# A minibinder interface on a NUDIX domain protein

The target is a NUDIX domain-containing protein from Actinomycetota, possibly a single domain of it. The site is a largely hydrophobic patch of strands, bordered by helices, loops and acidic side chains.

Target sequence: MDETTNDQGAPAATPTLGVGAIVVRDGHLLMVRRAQEPALGLWSIPGGKVERSEYLADALRREVQEETGLEVDVGELAGFFEVIGDGTHYVIMDFLATYTGAEEPRPGDDVDRARWVPLDDIASLDCTPRFVELLTAWGVL

Starting binder, 92 residues: MPRLSADELAAMTKVFGEALRANGASRDEAADYQHRFIDYMFDAYEYDGGDSEDLLDEIEDRFDDDDDLSDDEKEFLRDVFEEVRERLRERQ

The predicted pose of the binder on its target:
């Protein structure tokens, strides 16, 4: 069976799936700043790619712990968005999530900052493309 | 291949959450079923040629075949899926 030949430059491929956690506590959003390319130095919510054989909620809990050291409860979906360009197609699913513990976030492998950012301060940060637009559309901001 | 957009998939998933809560699921239960819905949705994503009702049918089939769910849970979810279809038709 030869599945490589029947599309216009791409297999009938599933996009790469990513997840992100929207954690709001006391008027603050949990945010991280990337320490590696692409998007070096830009702020976003914690998250990352879904690994093969991994459920989405498990991927999200894993990424939040890796990047911030926090263990969260994953809630309902806030929204999906796509990132398309230069031969890539990502679908990113952002979920509401909660943290009720007392620890402060600590940056992990791929991030150099992990912080509770007041919601009013987010627009002054250098965020990933469309970050403020999307969270506003979803009612988070 | 014009499958549903990411916005349409997200809307379908949110309507499922709303229907779950309207039929008595707790917040935690609704989140858990919604996560499973999304997992099943992307397992079915490569199916070509269907609209939102076709995709919902594929997802519901996966719930019906899920041996980890009780018969009572499956019956509850069938009621939820009927409500999802009604709500999505009203939004068109």
């Amino acid at each position: 069976m030869d599945e490589t030949t029947n599309d216009q430059g791409a297999p009938a491929a599933t996009p790469t799936l990513g997840v992100g956690a929207i954690v709001v506590r006391d008027g603050h959003l949990l945010m991280v700043r990337r320490a590696q390319e692409p998007a070096l130095g830009l702020w976003s919510i914690p998250g990352g790619k879904v690994e093969r054989s991994e459920y989405l909620a498990d991927a999200l809990r894993r990424e939040v712990q890796e990047e911030t050291g926090l263990e969260v409860d994953v809630g309902e979906l806030a929204g999906f968005f796509e990132v398309i360009g230069d031969g890539t197609h990502y679908v990113i699913m952002d979920f509401l999530a909660t943290y009720t513990g007392a620890e402060e976030p600590r940056p992990g492998d791929d991030v150099d900052r992990a912080r509770w950012v007041p919601l009013d301060d987010i627009a002054s940060l250098d965020c990933t493309p469309r970050f403020v637009e999307l969270l506003t559309a979803w009612g988070v901001l | 291949m014009p499958r549903l957009s990411a916005d349409e998939l997200a809307a379908m998933t949110k309507v499922f959450g709303e229907a779950l809560r309207a039929n008595g699921a707790s917040r935690d239960e609704a989140a858990d079923y919604q996560h499973r819905f999304i997992d099943y949705m992307f397992d079915a994503y490569e199916y070509d040629g269907g609209d939102s009702e076709d995709l919902l049918d594929e997802i519901e089939d996966r719930f019906d075949d899920d041996d980890d769910l009780s018969d009572d849970e499956k019956e509850f979810l069938r009621d939820v899926f009927e409500e999802v279809r009604e709500r999505l038709r009203e939004r068109q």

The binder's first two helices lie against the target's V74 to E82 stretch, and the second also reaches target Y55, L56 and F95. Structures and outcomes alike come from computational prediction, not measurement. Each trial mutates the incumbent, the best design so far, and is compared with it. Mutations always refer to the binder.

## The paired helices and the target's strands

Does R21D reduce the binder's predicted affinity? Yes, modelled affinity falls sharply. In the first helix, R21 forms a salt bridge with target E76. Aspartate puts a like charge opposite that glutamate, and repulsion may be why the variant cannot be placed reliably.

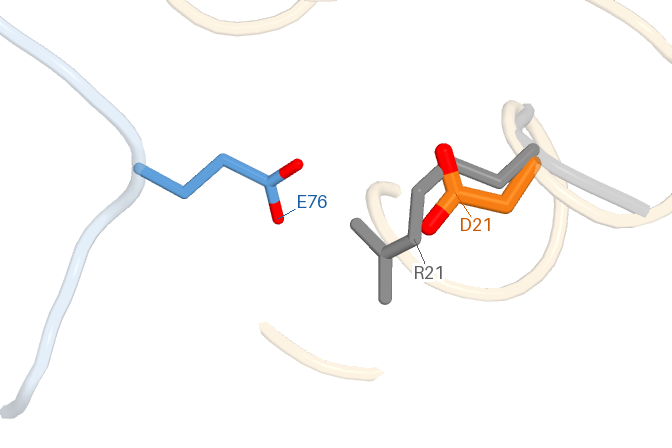
R21D laid onto the incumbent's pose near target E76, with the old side chain gray, the new one orange and target residues blue. Throughout, dashed lines are the polar contacts of just the one model drawn; the text counts only contacts that most of the models share.

What effect does I38Y have on predicted affinity? It decreases. The isoleucine, midway along the second helix, rests against target L56 and F95. Tyrosine leaves the binding mode uncertain, perhaps because it is too large and polar for that hydrophobic spot.

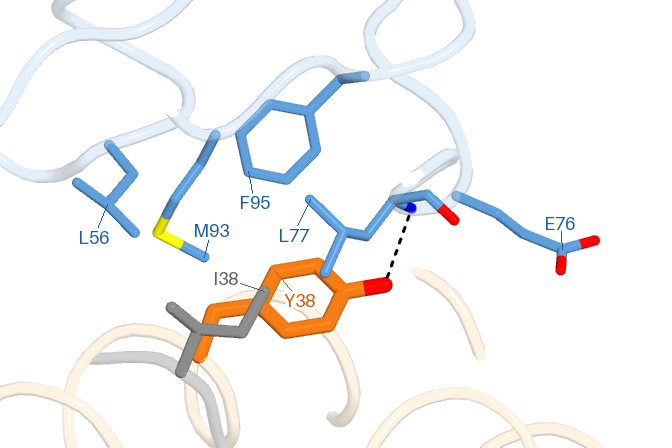
I38Y among target L56, L77, M93 and F95.

Does H35F weaken or strengthen the modelled grip? It weakens it greatly. This second-helix histidine touches target A57, V74 and F95 and hydrogen-bonds to the backbone of G75. Phenylalanine keeps a ring but cannot make that bond, a plausible reason why no dependable complex emerges.

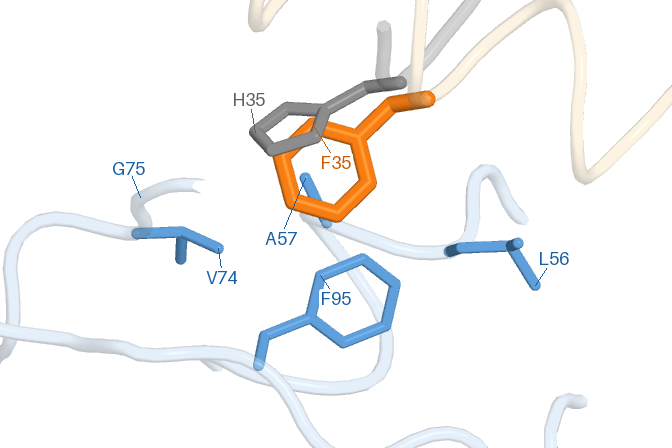
H35F beside target A57, V74, G75 and F95.

If A30Y were the only difference from the incumbent, would predicted binding stay the same? No, it is expected to decrease. Binder A30, in the second helix, only grazes target E76. The variant's placement is uncertain, and so slight a contact does not explain the loss.

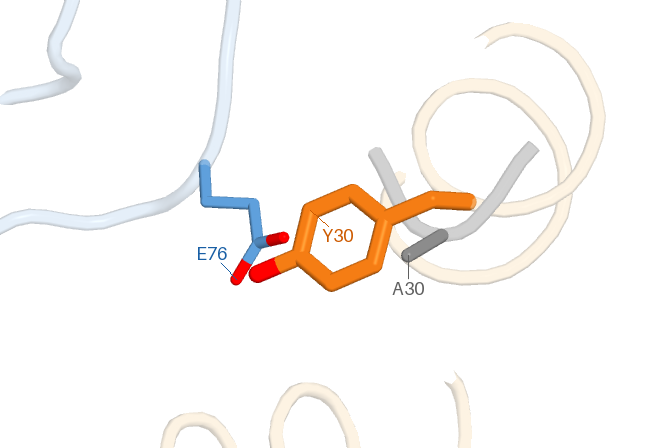
A30Y laid onto the incumbent's pose near target E76.

Is the binder predicted to bind better with A10S, A31F and F42A? No, far worse, and its position becomes unclear. Binder A10 sits against target F80, and binder A31 against target G75, while F42 covers the target's L17, F80 and M93. Added polarity, crowding or the loss of a large hydrophobic ring could each be responsible.

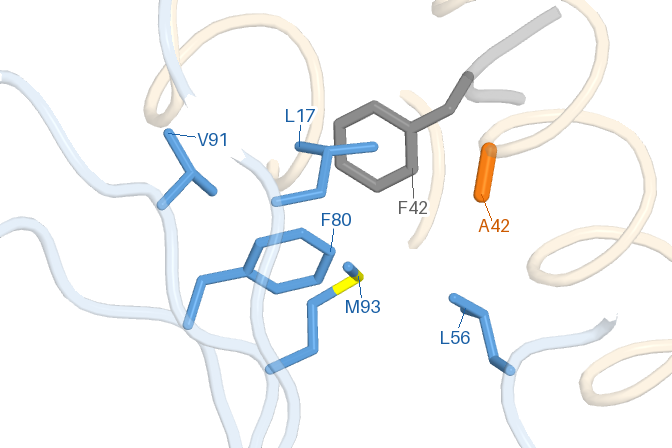
F42A with target L17, F80, V91 and M93.

Does T13Y lower the computed affinity? Yes, by a wide margin. The first-helix threonine lies against target L77, and no trustworthy arrangement is found with tyrosine. A bulky ring probably needs more room than this contact allows.

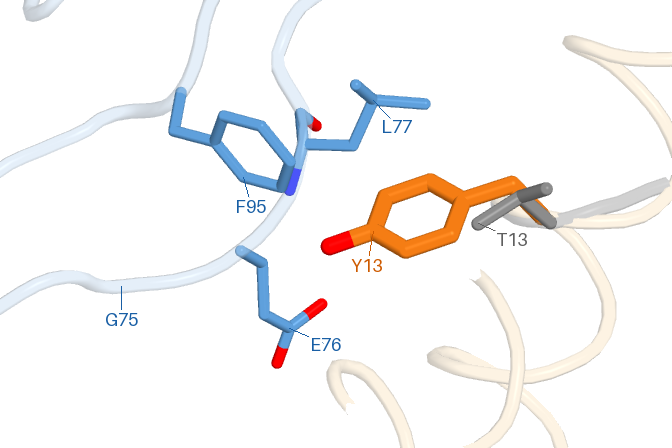
T13Y overlaid on the incumbent's pose near target E76, L77 and F95.

How do R21L, H35Y and D39H together affect predicted affinity? It drops steeply, leaving no clear binding mode. Leucine cannot form the salt bridge to target E76, tyrosine replaces the histidine bonded to target G75, and D39H alters the contact with target Y55. Their separate shares are unknown.

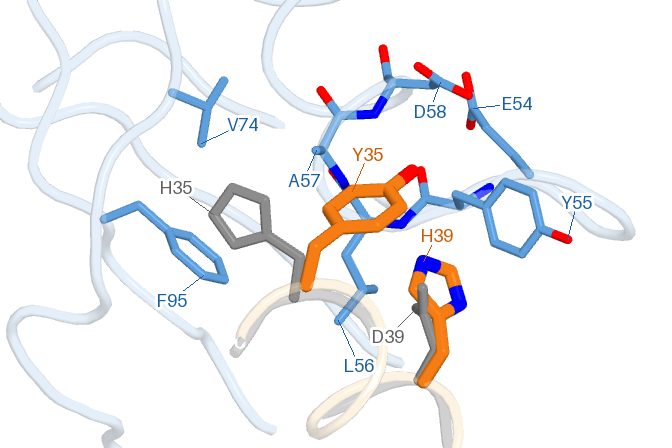
H35Y and D39H overlaid on the incumbent's pose near target Y55, A57, V74 and F95.

## The second helix and its neighbours

Do D39E, E46P and D68E weaken or strengthen the modelled grip? They strengthen it greatly, and all three enter the incumbent. Binder D39 touches target Y55; glutamate, one carbon longer, keeps that contact, reaches target L56 and hydrogen-bonds to its backbone. Binder I38 also gains target F80. The extra reach is an appealing explanation, since loop positions 46 and 68 make no lasting target contact, but those mutations could act through the binder's fold.

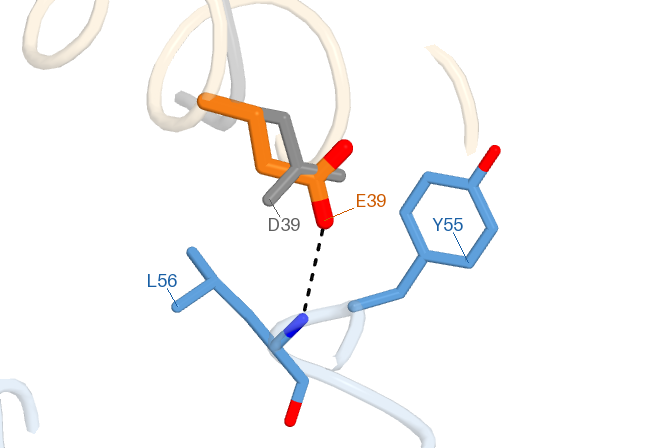
D39E beside target Y55 and L56.

If I38Y alone were added to this new incumbent, would predicted binding stay the same? No, it is expected to fall sharply. The isoleucine now nestles among target L56, F80 and F95, and tyrosine again leaves the complex unresolved. Both backgrounds suggest a preference for a compact hydrophobic side chain.

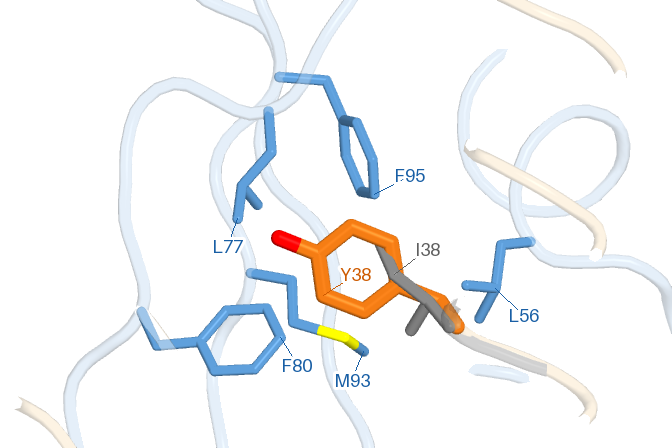
I38Y laid onto the incumbent's pose among target L56, F80 and F95.

Is binding predicted to improve with Q34E? No, it becomes much worse, with no reliable placement. Binder Q34 leans on target E76 and hydrogen-bonds to the backbone of L77. Glutamate has nearly the same shape, but lacks the amide's hydrogen-bond donor and brings a negative charge beside E76; either could matter.

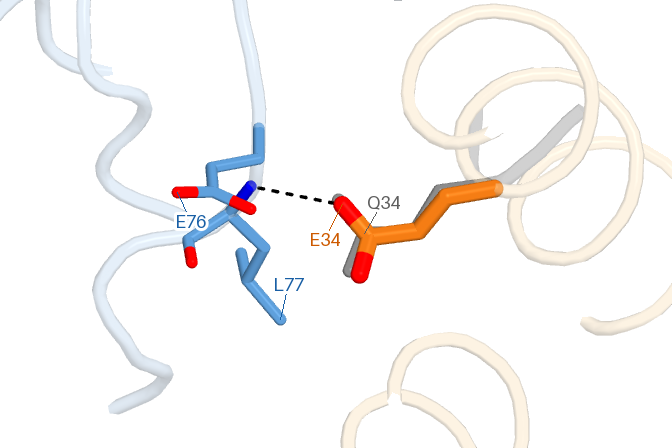
Q34E beside target E76 and L77.

Does Q34R reduce predicted affinity? Yes, severely, and the binding mode is again uncertain. Arginine could complement target E76, so charge repulsion cannot explain both results. The bond to the target's L77 backbone may depend on glutamine's length and amide geometry.

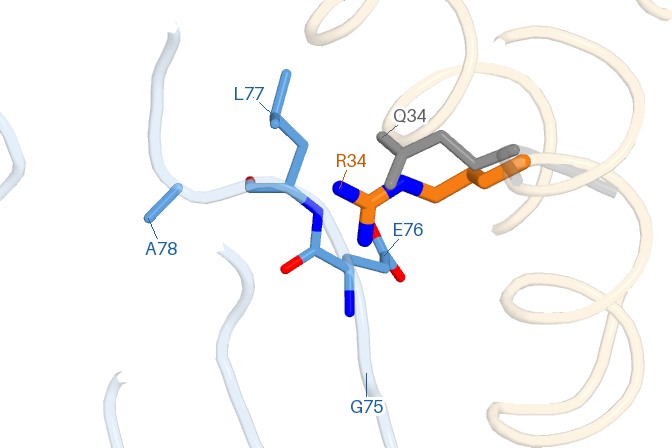
Q34R overlaid on the incumbent's pose near target G75, E76, L77 and A78.

## Around target F80 and the N-terminal loop

What does A10K do to computed affinity? It lowers it greatly. Alanine touches target F80, whereas lysine meets G79 instead. Binder K14 loses its hydrogen bond to the target's A78 backbone, I38 trades target F80 for L77, and F42 gains target V91 and M93. A charged side chain appears to unsettle this hydrophobic area despite the new contacts.

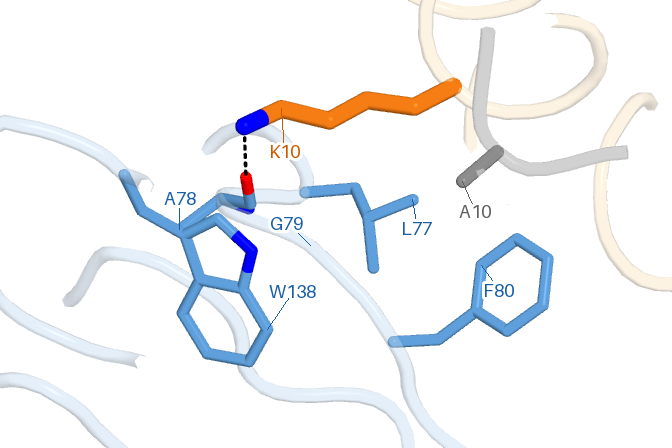
A10K near target A78, G79, F80 and W138.

Do A6Y, Q34I and E39V loosen or tighten the predicted grip? They loosen it drastically, and no convincing complex forms in the model. Tyrosine adds bulk where binder A6 meets target E82, while isoleucine and valine cannot make side-chain hydrogen bonds to the target backbone at L77 and L56. Losing those bonds is a plausible cause, though no mutation is tested alone.

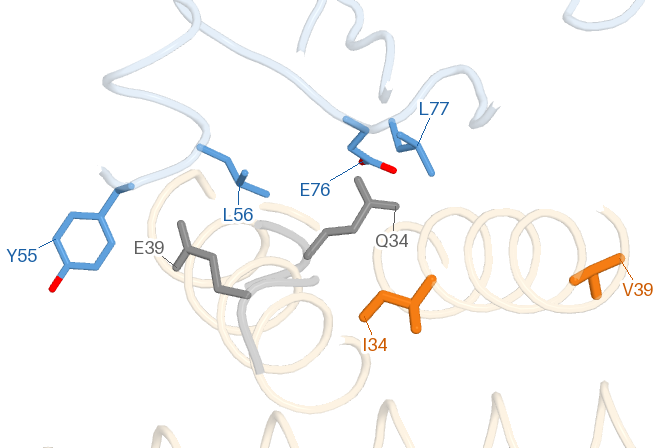
E39V and Q34I laid onto the incumbent's pose near target Y55, L56, E76 and L77.

With Y45Q as the only change, would modelled binding hold steady? No, it is predicted to decline steeply. Binder Y45, in the loop after the second helix, lies against target T14 and P15. Glutamine leaves the placement in doubt. Aromatic rings pack well on proline, so the missing ring probably matters.

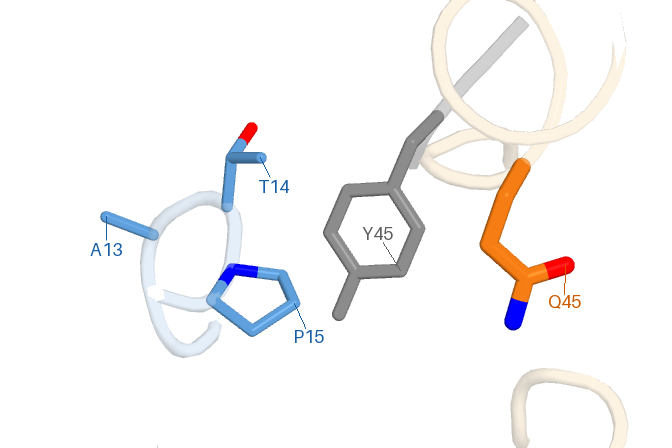
Y45Q overlaid on the incumbent's pose near target A13, T14 and P15.

Is the binder expected to bind better with Y45W? Yes, predicted binding improves, and W45 is carried forward. Tryptophan keeps the contacts with target T14 and P15 and also reaches H89. Together with the glutamine result, this suggests that the target loop favors a broad aromatic surface.

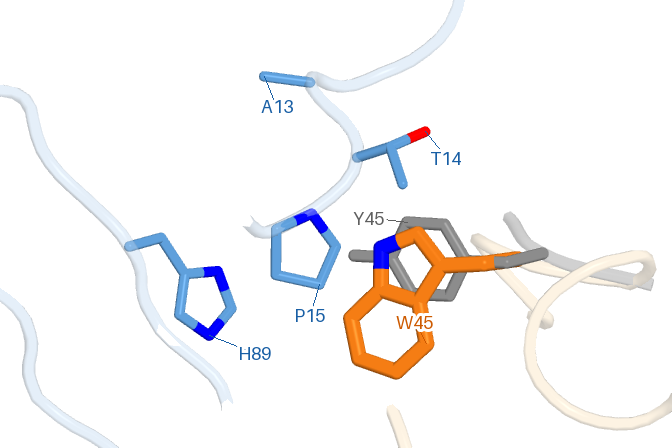
Y45W with target A13, T14, P15 and H89.

Does A6I reduce predicted affinity? No, modelled affinity increases, and I6 joins the incumbent. Alanine, early in the first helix, touches only target E82; isoleucine adds F80 and V91. Binder I38 also gains target L77, while binder R3 loses a salt bridge to target E82. The wider hydrophobic contact seems to outweigh that loss.

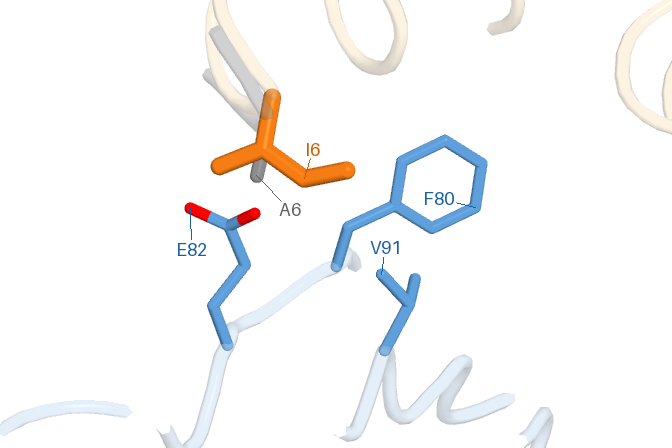
A6I beside target F80, E82 and V91.

## Inner and outer faces of the helices

How does R36K affect computed affinity? There is no discernible effect, and the incumbent keeps R36. Neither side chain holds a steady contact with the target from this second-helix position, and the swap preserves the positive charge.

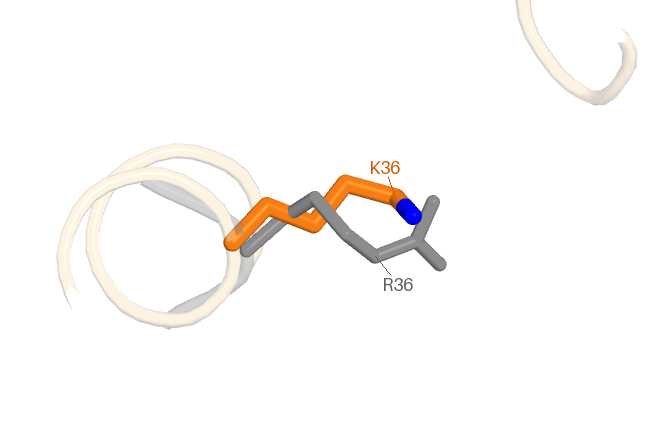
R36K, with no target residue close enough to be drawn.

Do A10M, G17Y and R91M weaken or strengthen the modelled grip? Neither: it is essentially unchanged, and they are not kept. Binder M10 touches target G79 and F80, Y17 rests on target E76 where glycine only brushed it, and position 91, in the fourth helix, makes no lasting contact. Binder Q34 and M41 gain target L77 and F80 respectively, but L9 loses target F80, K14 stops packing against target A78, and the R21 salt bridge disappears. Gains and losses may cancel. Methionine's acceptance here hints that lysine's problem at position 10 is charge more than length.

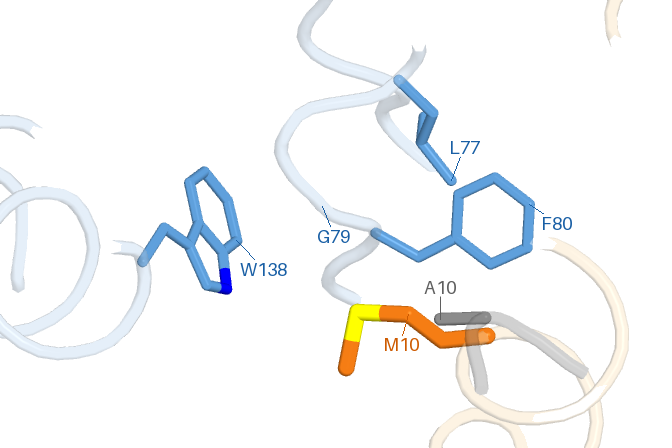
A10M near target L77, G79, F80 and W138.

If K14F were the sole difference from the incumbent, would predicted binding remain the same? No, it is expected to drop greatly. The first-helix lysine touches target A78 and hydrogen-bonds to its backbone. Phenylalanine lies against target L77 and A78 but cannot supply the bond. Binder I38 also loses target L77, and W45 loses a hydrogen bond to the target's A13 backbone. Hydrophobic contact apparently cannot replace the lysine's polar anchor.

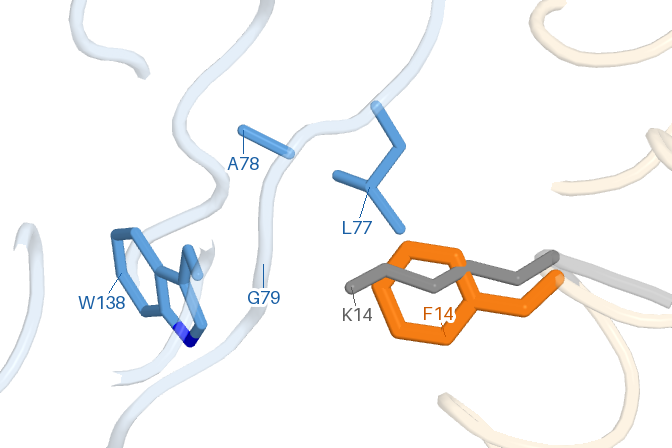
K14F beside target L77, A78, G79 and W138.

## The whole interface

The best design carries A6I, D39E, Y45W, E46P and D68E. It is predicted to bind far better than the starting design, and its interface is modelled with confidence.

Final sequence: MPRLSIDELAAMTKVFGEALRANGASRDEAADYQHRFIEYMFDAWPYDGGDSEDLLDEIEDRFDDDDELSDDEKEFLRDVFEEVRERLRERQ

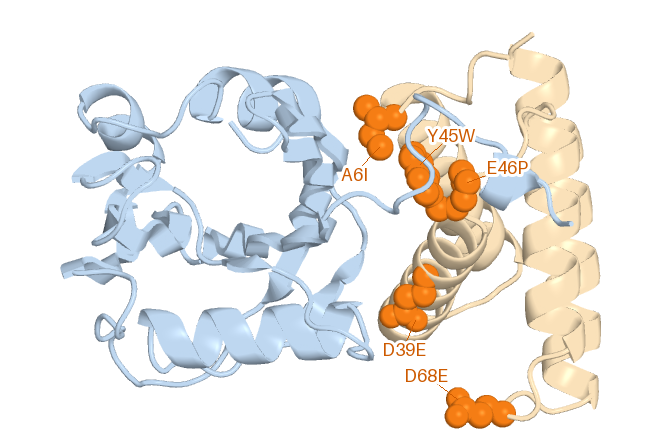
The final complex, with the target pale blue, the binder pale orange and side chains that differ from the start as orange spheres.

What does this target want from a binder? The predictions favor hydrophobic side chains sized to their surroundings: isoleucine at binder position 6 against target F80 and V91, isoleucine at 38 among target L56, L77, F80 and F95, and tryptophan at 45 against target T14 and P15. Binder L9, A10 and F42 complete the cover over target F80, although L9 is untested and F42 is changed only in combination.

They also favor polar side chains that reach the target's backbone: binder K14 to target A78, Q34 to L77, H35 to G75 and E39 to L56, the last supported only by combined mutations. Binder R21 complements target E76, though one variant loses that salt bridge at no net predicted cost.

The predictions argue against acids at binder positions 21 and 34, arginine at 34, lysine at 10, tyrosine at 13, 30 or 38, giving up the aromatic ring at 45, and trading a backbone-binding side chain for a purely hydrophobic one.